# Mutations in a nanobody modelled against a response regulator receiver domain

The nanobody covered a mixed surface on a response regulator receiver domain protein from Planctomycetes bacterium Pan216. Hydrophobic side chains from the target's strands lay beside a helix and a loop bearing both acidic and basic residues.

Target sequence: MSHWILVVDHQPRSRHLLREELERDFHVVAPESGRAARRLLEDMIFDLAIIDMRLPDVNVPEWLDDIGDHTAFFALADEGELVSASHILLDALHYGAERVFEKNVPAHYILDSVRAYFESDCFADRQACRKVPMRFVQKHAACV

Starting nanobody: EVQLVESGGGLVQAGGSLRLSCVASGIDISDHLMAWYRQPPGNERDWVATIHKGNTFYADSVKGRFTVSRDNAKNTLYLQMNSLEPEDTATYYCWDAYKDIWGQGTLVTVSS

All structures and outcomes were computed rather than measured, with each mutation's effect deduced from a prediction of the interface. Residues are numbered sequentially along each chain, not by an antibody scheme. Every candidate was made from, and compared with, the best design up to that point, called the parent sequence.

## Asp31 to Leu and Trp95 to Ala

The first candidate changed the binder's Asp31 to Leu in CDR1 and Trp95 to Ala in CDR3. Asp31 had no steady contact, whereas Trp95 rested on target Ala36, Arg39 and Leu40.

The pair was predicted to be severely damaging and was dropped. The model could not place the nanobody reliably. Removing the large indole ring from the target helix was the likelier cause, although neither mutation was tested alone.

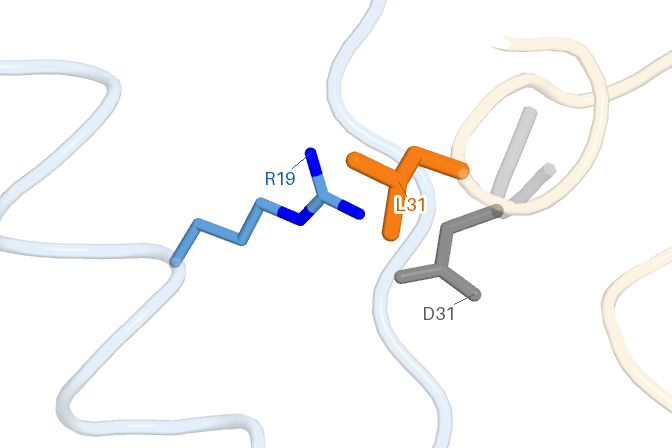
Asp31 to Leu near target Arg19, with the candidate laid onto the parent's pose, the old side chain in gray, the new one in orange and target residues in blue. Each close-up shows one of several predicted models, with close polar atoms joined by dashes; a bond that most other predictions lack is treated as absent in the text.

## Leu33 to Met and Trp95 to Tyr

The binder's Leu33, in CDR1, became Met, and Trp95 became Tyr. Leu33 had sat among target Val29, Leu40 and Met44, adjoining the helix surface under Trp95.

This candidate greatly underperformed in silico and was discarded. No dependable pose emerged. Both replacements were chemically conservative, which suggested that at least one of these sites required a particular shape as well as hydrophobicity.

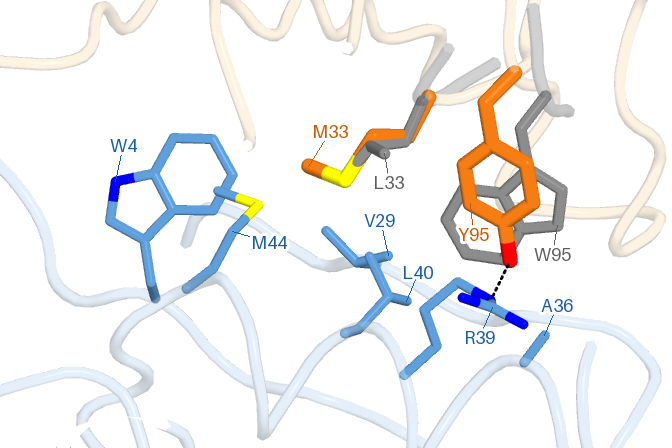
Leu33 to Met and Trp95 to Tyr, with target Trp4, Val29, Ala36, Arg39, Leu40 and Met44.

## Leu33 to Phe and Asp100 to Arg

Next, the binder's Leu33 was changed to Phe and Asp100 to Arg. Leu33 lay on the hydrophobic patch, while Asp100, in CDR3, formed a salt bridge with target Arg35, hydrogen-bonded to Ser33 and touched Ala36.

By the model, the candidate was far less likely to bind, and the parent sequence stood. Its placement was uncertain. Arg100 would have faced a like charge in target Arg35, and Phe33 may have crowded the patch; either could explain the result.

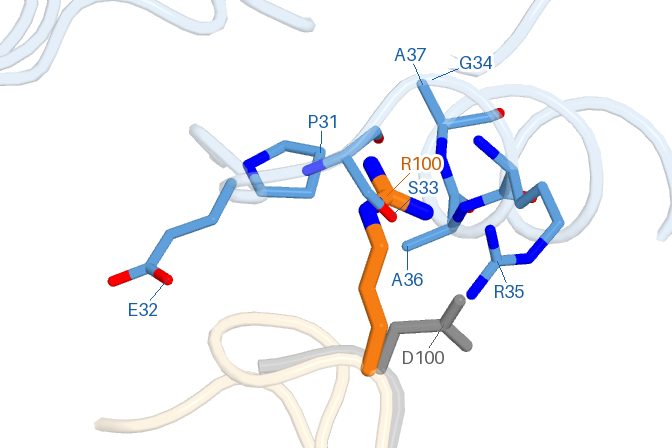
Asp100 to Arg, laid onto the parent's pose, beside target residues Pro31 through Ala37.

## Asn55 to Phe

A single CDR2 mutation replaced the binder's Asn55, which lay against target Trp4, with Phe.

The candidate outperformed the starting design in silico by a wide margin and became the parent sequence. Phe55 retained the contact with target Trp4 and also reached His27. An aromatic ring probably covered these ring-bearing strand residues better than a small polar amide could.

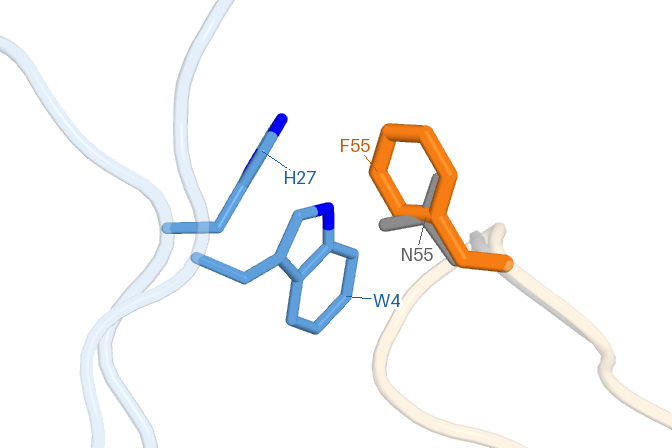
Asn55 to Phe, with target Trp4 and His27.

## Thr50 to His and His52 to Val

Also in CDR2, Thr50 was mutated to His and His52 to Val. Thr50 had touched target Met44. His52 had contacted target Trp4 and Val29 and hydrogen-bonded to the backbone of Val28.

The combination underperformed in silico and was not retained. His50 reached target Asp43 as well as Met44, but Val52 touched only Trp4. Elsewhere, the binder's Leu33 lost target Met44, and its Tyr98 lost side-chain contact with target Glu32. These losses, with that of the His52 hydrogen bond, may have outweighed the gain.

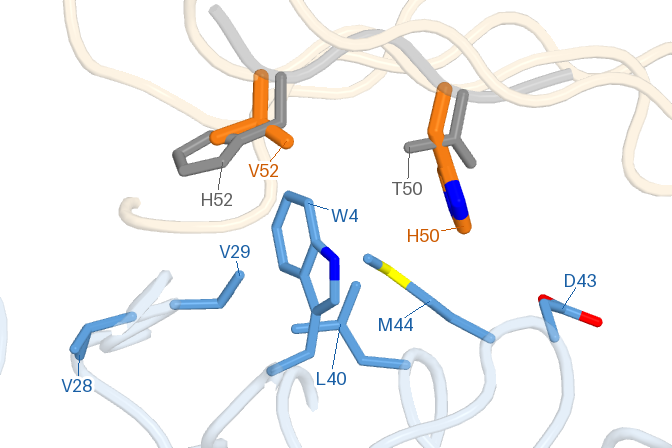
Thr50 to His and His52 to Val, with target Trp4, Val28, Val29, Leu40, Asp43 and Met44.

## Lys53 to Gly

The binder's Lys53, a CDR2 residue that formed a salt bridge with target Glu23, was replaced by Gly.

The model rated this candidate less likely to bind, so Lys53 stayed. Gly53 made no lasting contact. The lost charge pair was the simplest explanation, though glycine may also have loosened the loop.

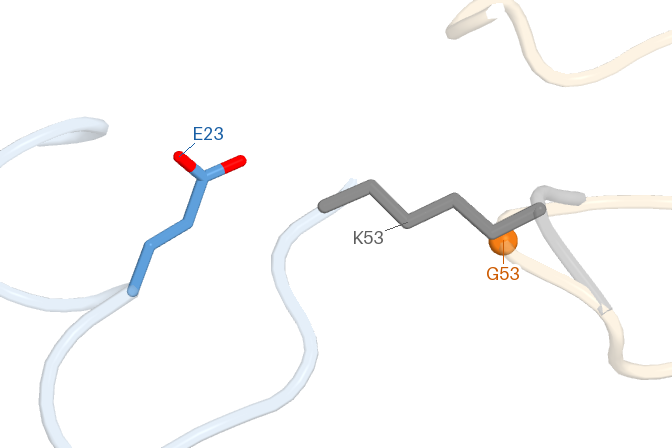
Lys53 to Gly, with target Glu23.

## Phe55 to Lys and Phe57 to Tyr

This candidate carried Phe55 to Lys and Phe57 to Tyr, both in CDR2. Phe55 had covered target Trp4 and His27, and Phe57 had contacted Trp4 and Met44.

Together the mutations were predicted to be highly damaging, and both were rejected. The model settled on no clear binding mode. Lys55 removed the ring that had proved favorable and put a charge beside target Trp4, a plausible cause, but the effect of Tyr57 could not be separated.

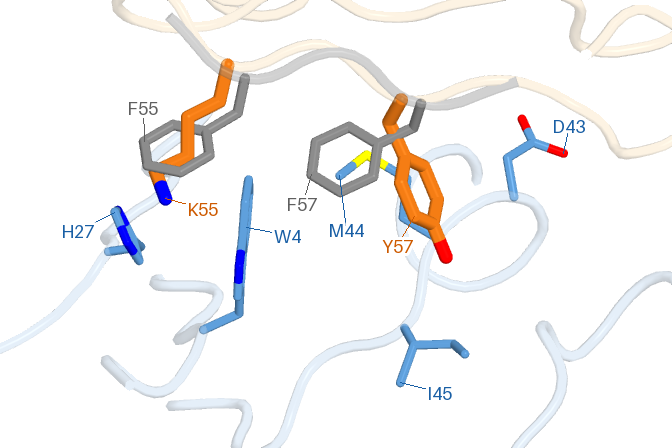
Phe55 to Lys and Phe57 to Tyr, with target Trp4, His27, Asp43, Met44 and Ile45.

## Asp28 to Thr and Lys53 to Pro

The binder's Asp28, a CDR1 residue without a consistent target contact, became Thr. Lys53, the partner of target Glu23, became Pro.

In silico the candidate underperformed badly, leaving the parent sequence unchanged. Neither new residue engaged the target. The binder's His52 also lost target Val29, and its Tyr98 lost side-chain contact with target Glu32. Proline may have distorted CDR2 besides removing the salt bridge, although Thr28 could have contributed.

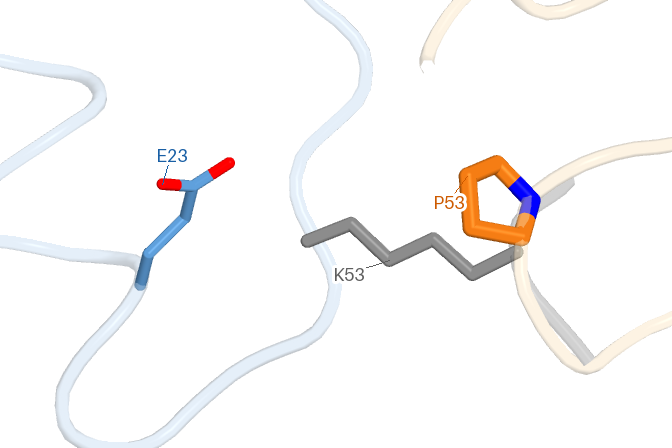
Lys53 to Pro, with target Glu23.

## Tyr98 to Phe and Lys99 to Pro

In CDR3, Tyr98 was changed to Phe and Lys99 to Pro. Both had lain against target Glu32. Tyr98 hydrogen-bonded to it through backbone and side chain, and Lys99 formed a salt bridge with it.

The candidate was much less likely to bind, by the model, and was set aside. No trustworthy pose was obtained. The mutations removed a hydroxyl and a positive charge facing target Glu32, and proline may have bent the backbone away from its pairing.

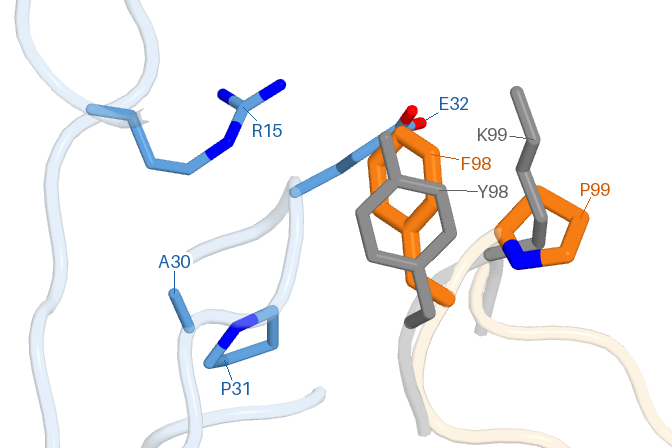
Tyr98 to Phe and Lys99 to Pro, laid onto the parent's pose, with target Arg15, Ala30, Pro31 and Glu32.

## Ala97 to Val

The binder's Ala97, which touched target Leu40 from CDR3, was enlarged to Val.

This mutation was predicted to be strongly damaging and was not kept. Val97 still touched target Leu40, and the binder's Tyr98 gained a contact with target Ala30. However, Tyr98 lost its side-chain hydrogen bond to target Glu32, while the binder's Leu33 and His52 lost target Met44 and Val29, respectively. The branched side chain probably acted as a wedge in a tight space.

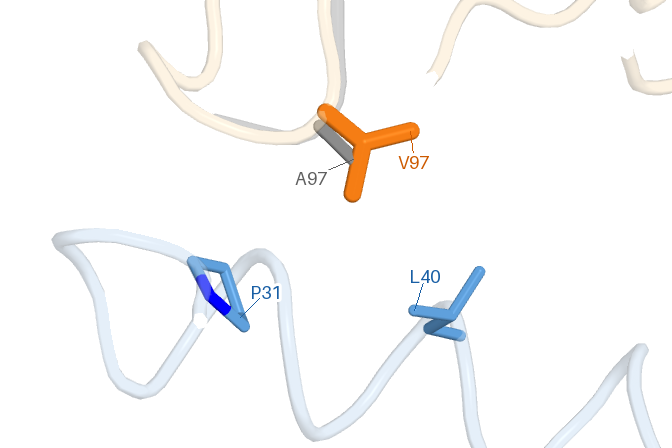
Ala97 to Val, with target Pro31 and Leu40.

## Phe57 to Asn and Tyr98 to Gln

Phe57 to Asn in CDR2 was combined with Tyr98 to Gln in CDR3. Phe57 had rested on target Trp4 and Met44, and Tyr98 had contacted and hydrogen-bonded to Glu32.

The pair was predicted to be advantageous, and this candidate became the parent sequence. Gln98 preserved the backbone pairing with target Glu32 and added a hydrogen bond to the backbone of Ala30. Asn57 had no steady contact, and the binder's His52 lost its hydrogen bond to target Val28. The flexible amide of Gln98 may have suited the target loop better than a ring, but this comparison did not isolate it.

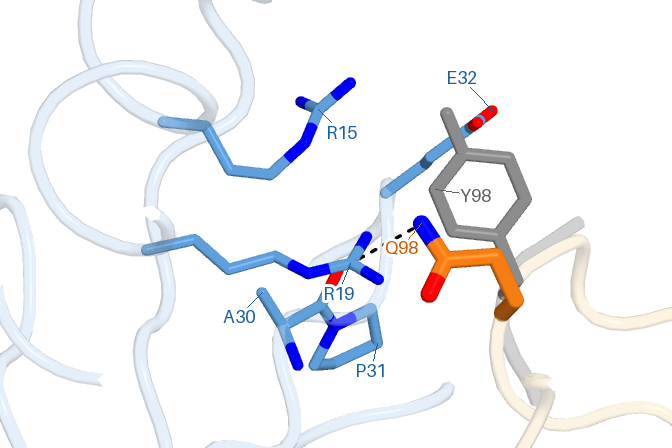
Tyr98 to Gln, with target Arg15, Arg19, Ala30, Pro31 and Glu32.

## Thr50 to His and His52 to Val with Asn57 and Gln98

The CDR2 mutations Thr50 to His and His52 to Val were applied to the new parent sequence. Here Thr50 touched target Met44, and His52 touched only Trp4.

This time the candidate outperformed its parent in silico, and both mutations were carried forward. His50 contacted target Met44 and Val52 contacted Trp4, so the unchanged partners did not explain the gain. Background evidently mattered: His52 no longer had a hydrogen bond to lose, which may have made it cheaper to replace.

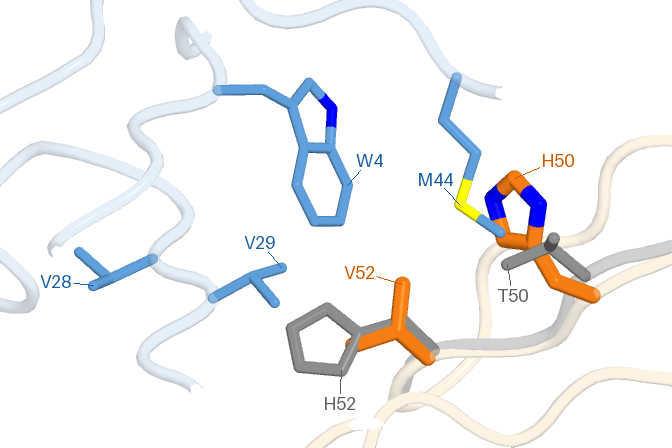
Thr50 to His and His52 to Val, with target Trp4, Val28, Val29 and Met44.

## Asp31 to Tyr and Val52 to Ala

The binder's Asp31, which only grazed target Arg19, was mutated to Tyr. Val52, lying against target Trp4, was shortened to Ala.

The model judged this candidate far less likely to bind, and it was abandoned. The nanobody had no well-defined position. Ala52 may have been too small to cover target Trp4, or Tyr31 may have fitted poorly near Arg19.

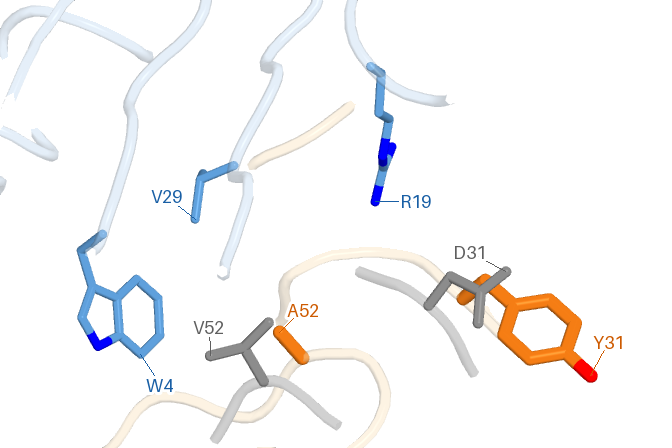
Asp31 to Tyr and Val52 to Ala, with target Trp4, Arg19 and Val29.

## Leu33 to Glu and Asp100 to Glu

Glu replaced both Leu33 and Asp100 of the binder. Leu33 had contacted target Val29, Leu40 and Met44, while Asp100 had paired with Arg35 and touched Ala36.

The candidate greatly underperformed in silico and was not adopted. The nanobody moved to a different pose. There Glu33 touched target Val105 and Tyr109 and hydrogen-bonded to Tyr109 and the backbone of Glu102, close to that residue's like charge. Glu100 touched target Pro106. The cost of burying a carboxylate in the original hydrophobic patch probably drove the move, though the longer Glu100 may have played a part.

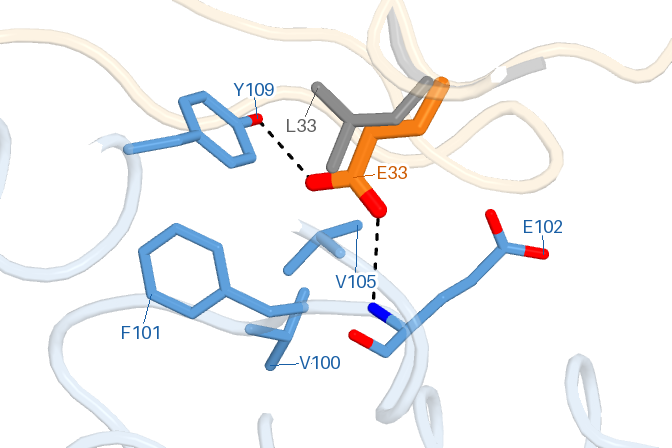
Leu33 to Glu, with the parent laid onto the candidate's pose, near target Val100, Phe101, Glu102, Val105 and Tyr109.

## Gln98 to Tyr

The binder's Gln98 was returned to Tyr. It had hydrogen-bonded to the backbones of target Ala30 and Glu32 and rested against Glu32.

The reversion was predicted to be very damaging, so Gln98 remained. Tyr98 kept the backbone pairing with target Glu32 and touched Val29, but lacked the bond to Ala30. This single mutation showed that the model preferred Gln in this background, probably for that hydrogen bond.

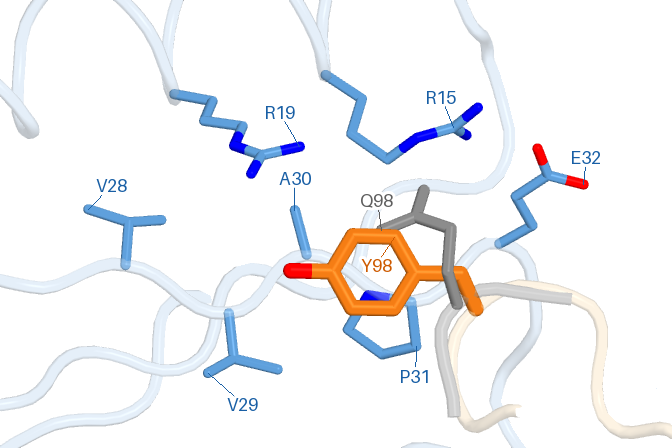
Gln98 to Tyr, with target Arg15, Arg19 and Val28 through Glu32.

## Val52 to Tyr and Gln98 to Tyr

Tyr was introduced at both Val52 and Gln98 of the binder. Val52 had touched target Trp4, and Gln98 had bonded to the backbones of Ala30 and Glu32.

The candidate underperformed in silico, though less than with Tyr98 alone, and the parent sequence was retained. Tyr52 contacted target Trp4, His27 and Val29 and hydrogen-bonded to the backbone of Val28. Tyr98 touched target Ala30 and Glu32 and kept the backbone pairing, but again made no bond to Ala30. The broader contact of Tyr52 appeared to offset part of that loss.

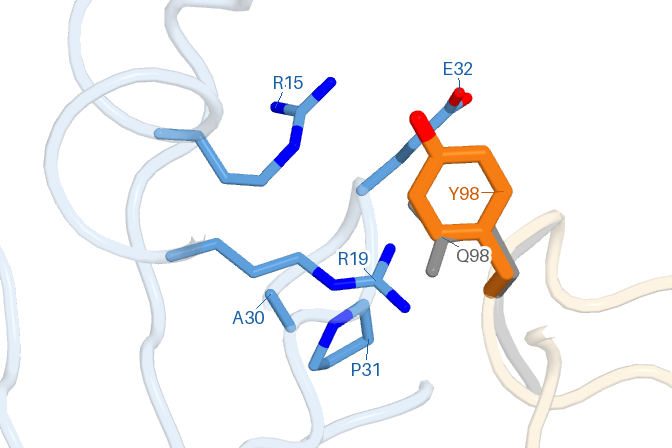
Gln98 to Tyr, with target Arg15, Arg19, Ala30, Pro31 and Glu32.

## The final design and the target's preferences

The best design combined Thr50 to His, His52 to Val, Asn55 to Phe, Phe57 to Asn and Tyr98 to Gln. It far outperformed the starting nanobody in silico, and its interface was predicted with confidence.

Final nanobody: EVQLVESGGGLVQAGGSLRLSCVASGIDISDHLMAWYRQPPGNERDWVAHIVKGFTNYADSVKGRFTVSRDNAKNTLYLQMNSLEPEDTATYYCWDAQKDIWGQGTLVTVSS

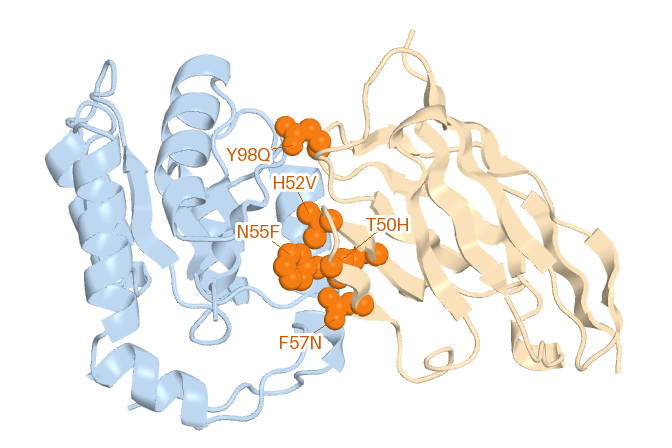
The whole final complex, with the target in pale blue, the binder in pale orange and side chains differing from the start as orange spheres.

On the target's strands, the predictions favored an aromatic ring at binder position 55, against Trp4 and His27. The binder's His50 on target Met44 and Val52 on Trp4 were favored as a pair, but only once Asn57 and Gln98 were present. Over the hydrophobic patch and helix, the model preferred Leu33, Trp95 and a small Ala97, although positions 33 and 95 were only changed in pairs. The framework residues Tyr37, Trp47 and Trp102, never varied, contacted target Arg39 or Asp43.

Around this core, the predictions favored polar partners: Lys53 for target Glu23, Lys99 for Glu32, Asp100 for Arg35, and Gln98 for the backbones of Ala30 and Glu32. The evidence was most direct for Lys53 and Gln98. The model disfavored extra bulk at binder position 97 and, less certainly because other mutations accompanied them, charge at 33 or 55, a smaller side chain at 95, proline at 53 or 99, and charge reversal at 100.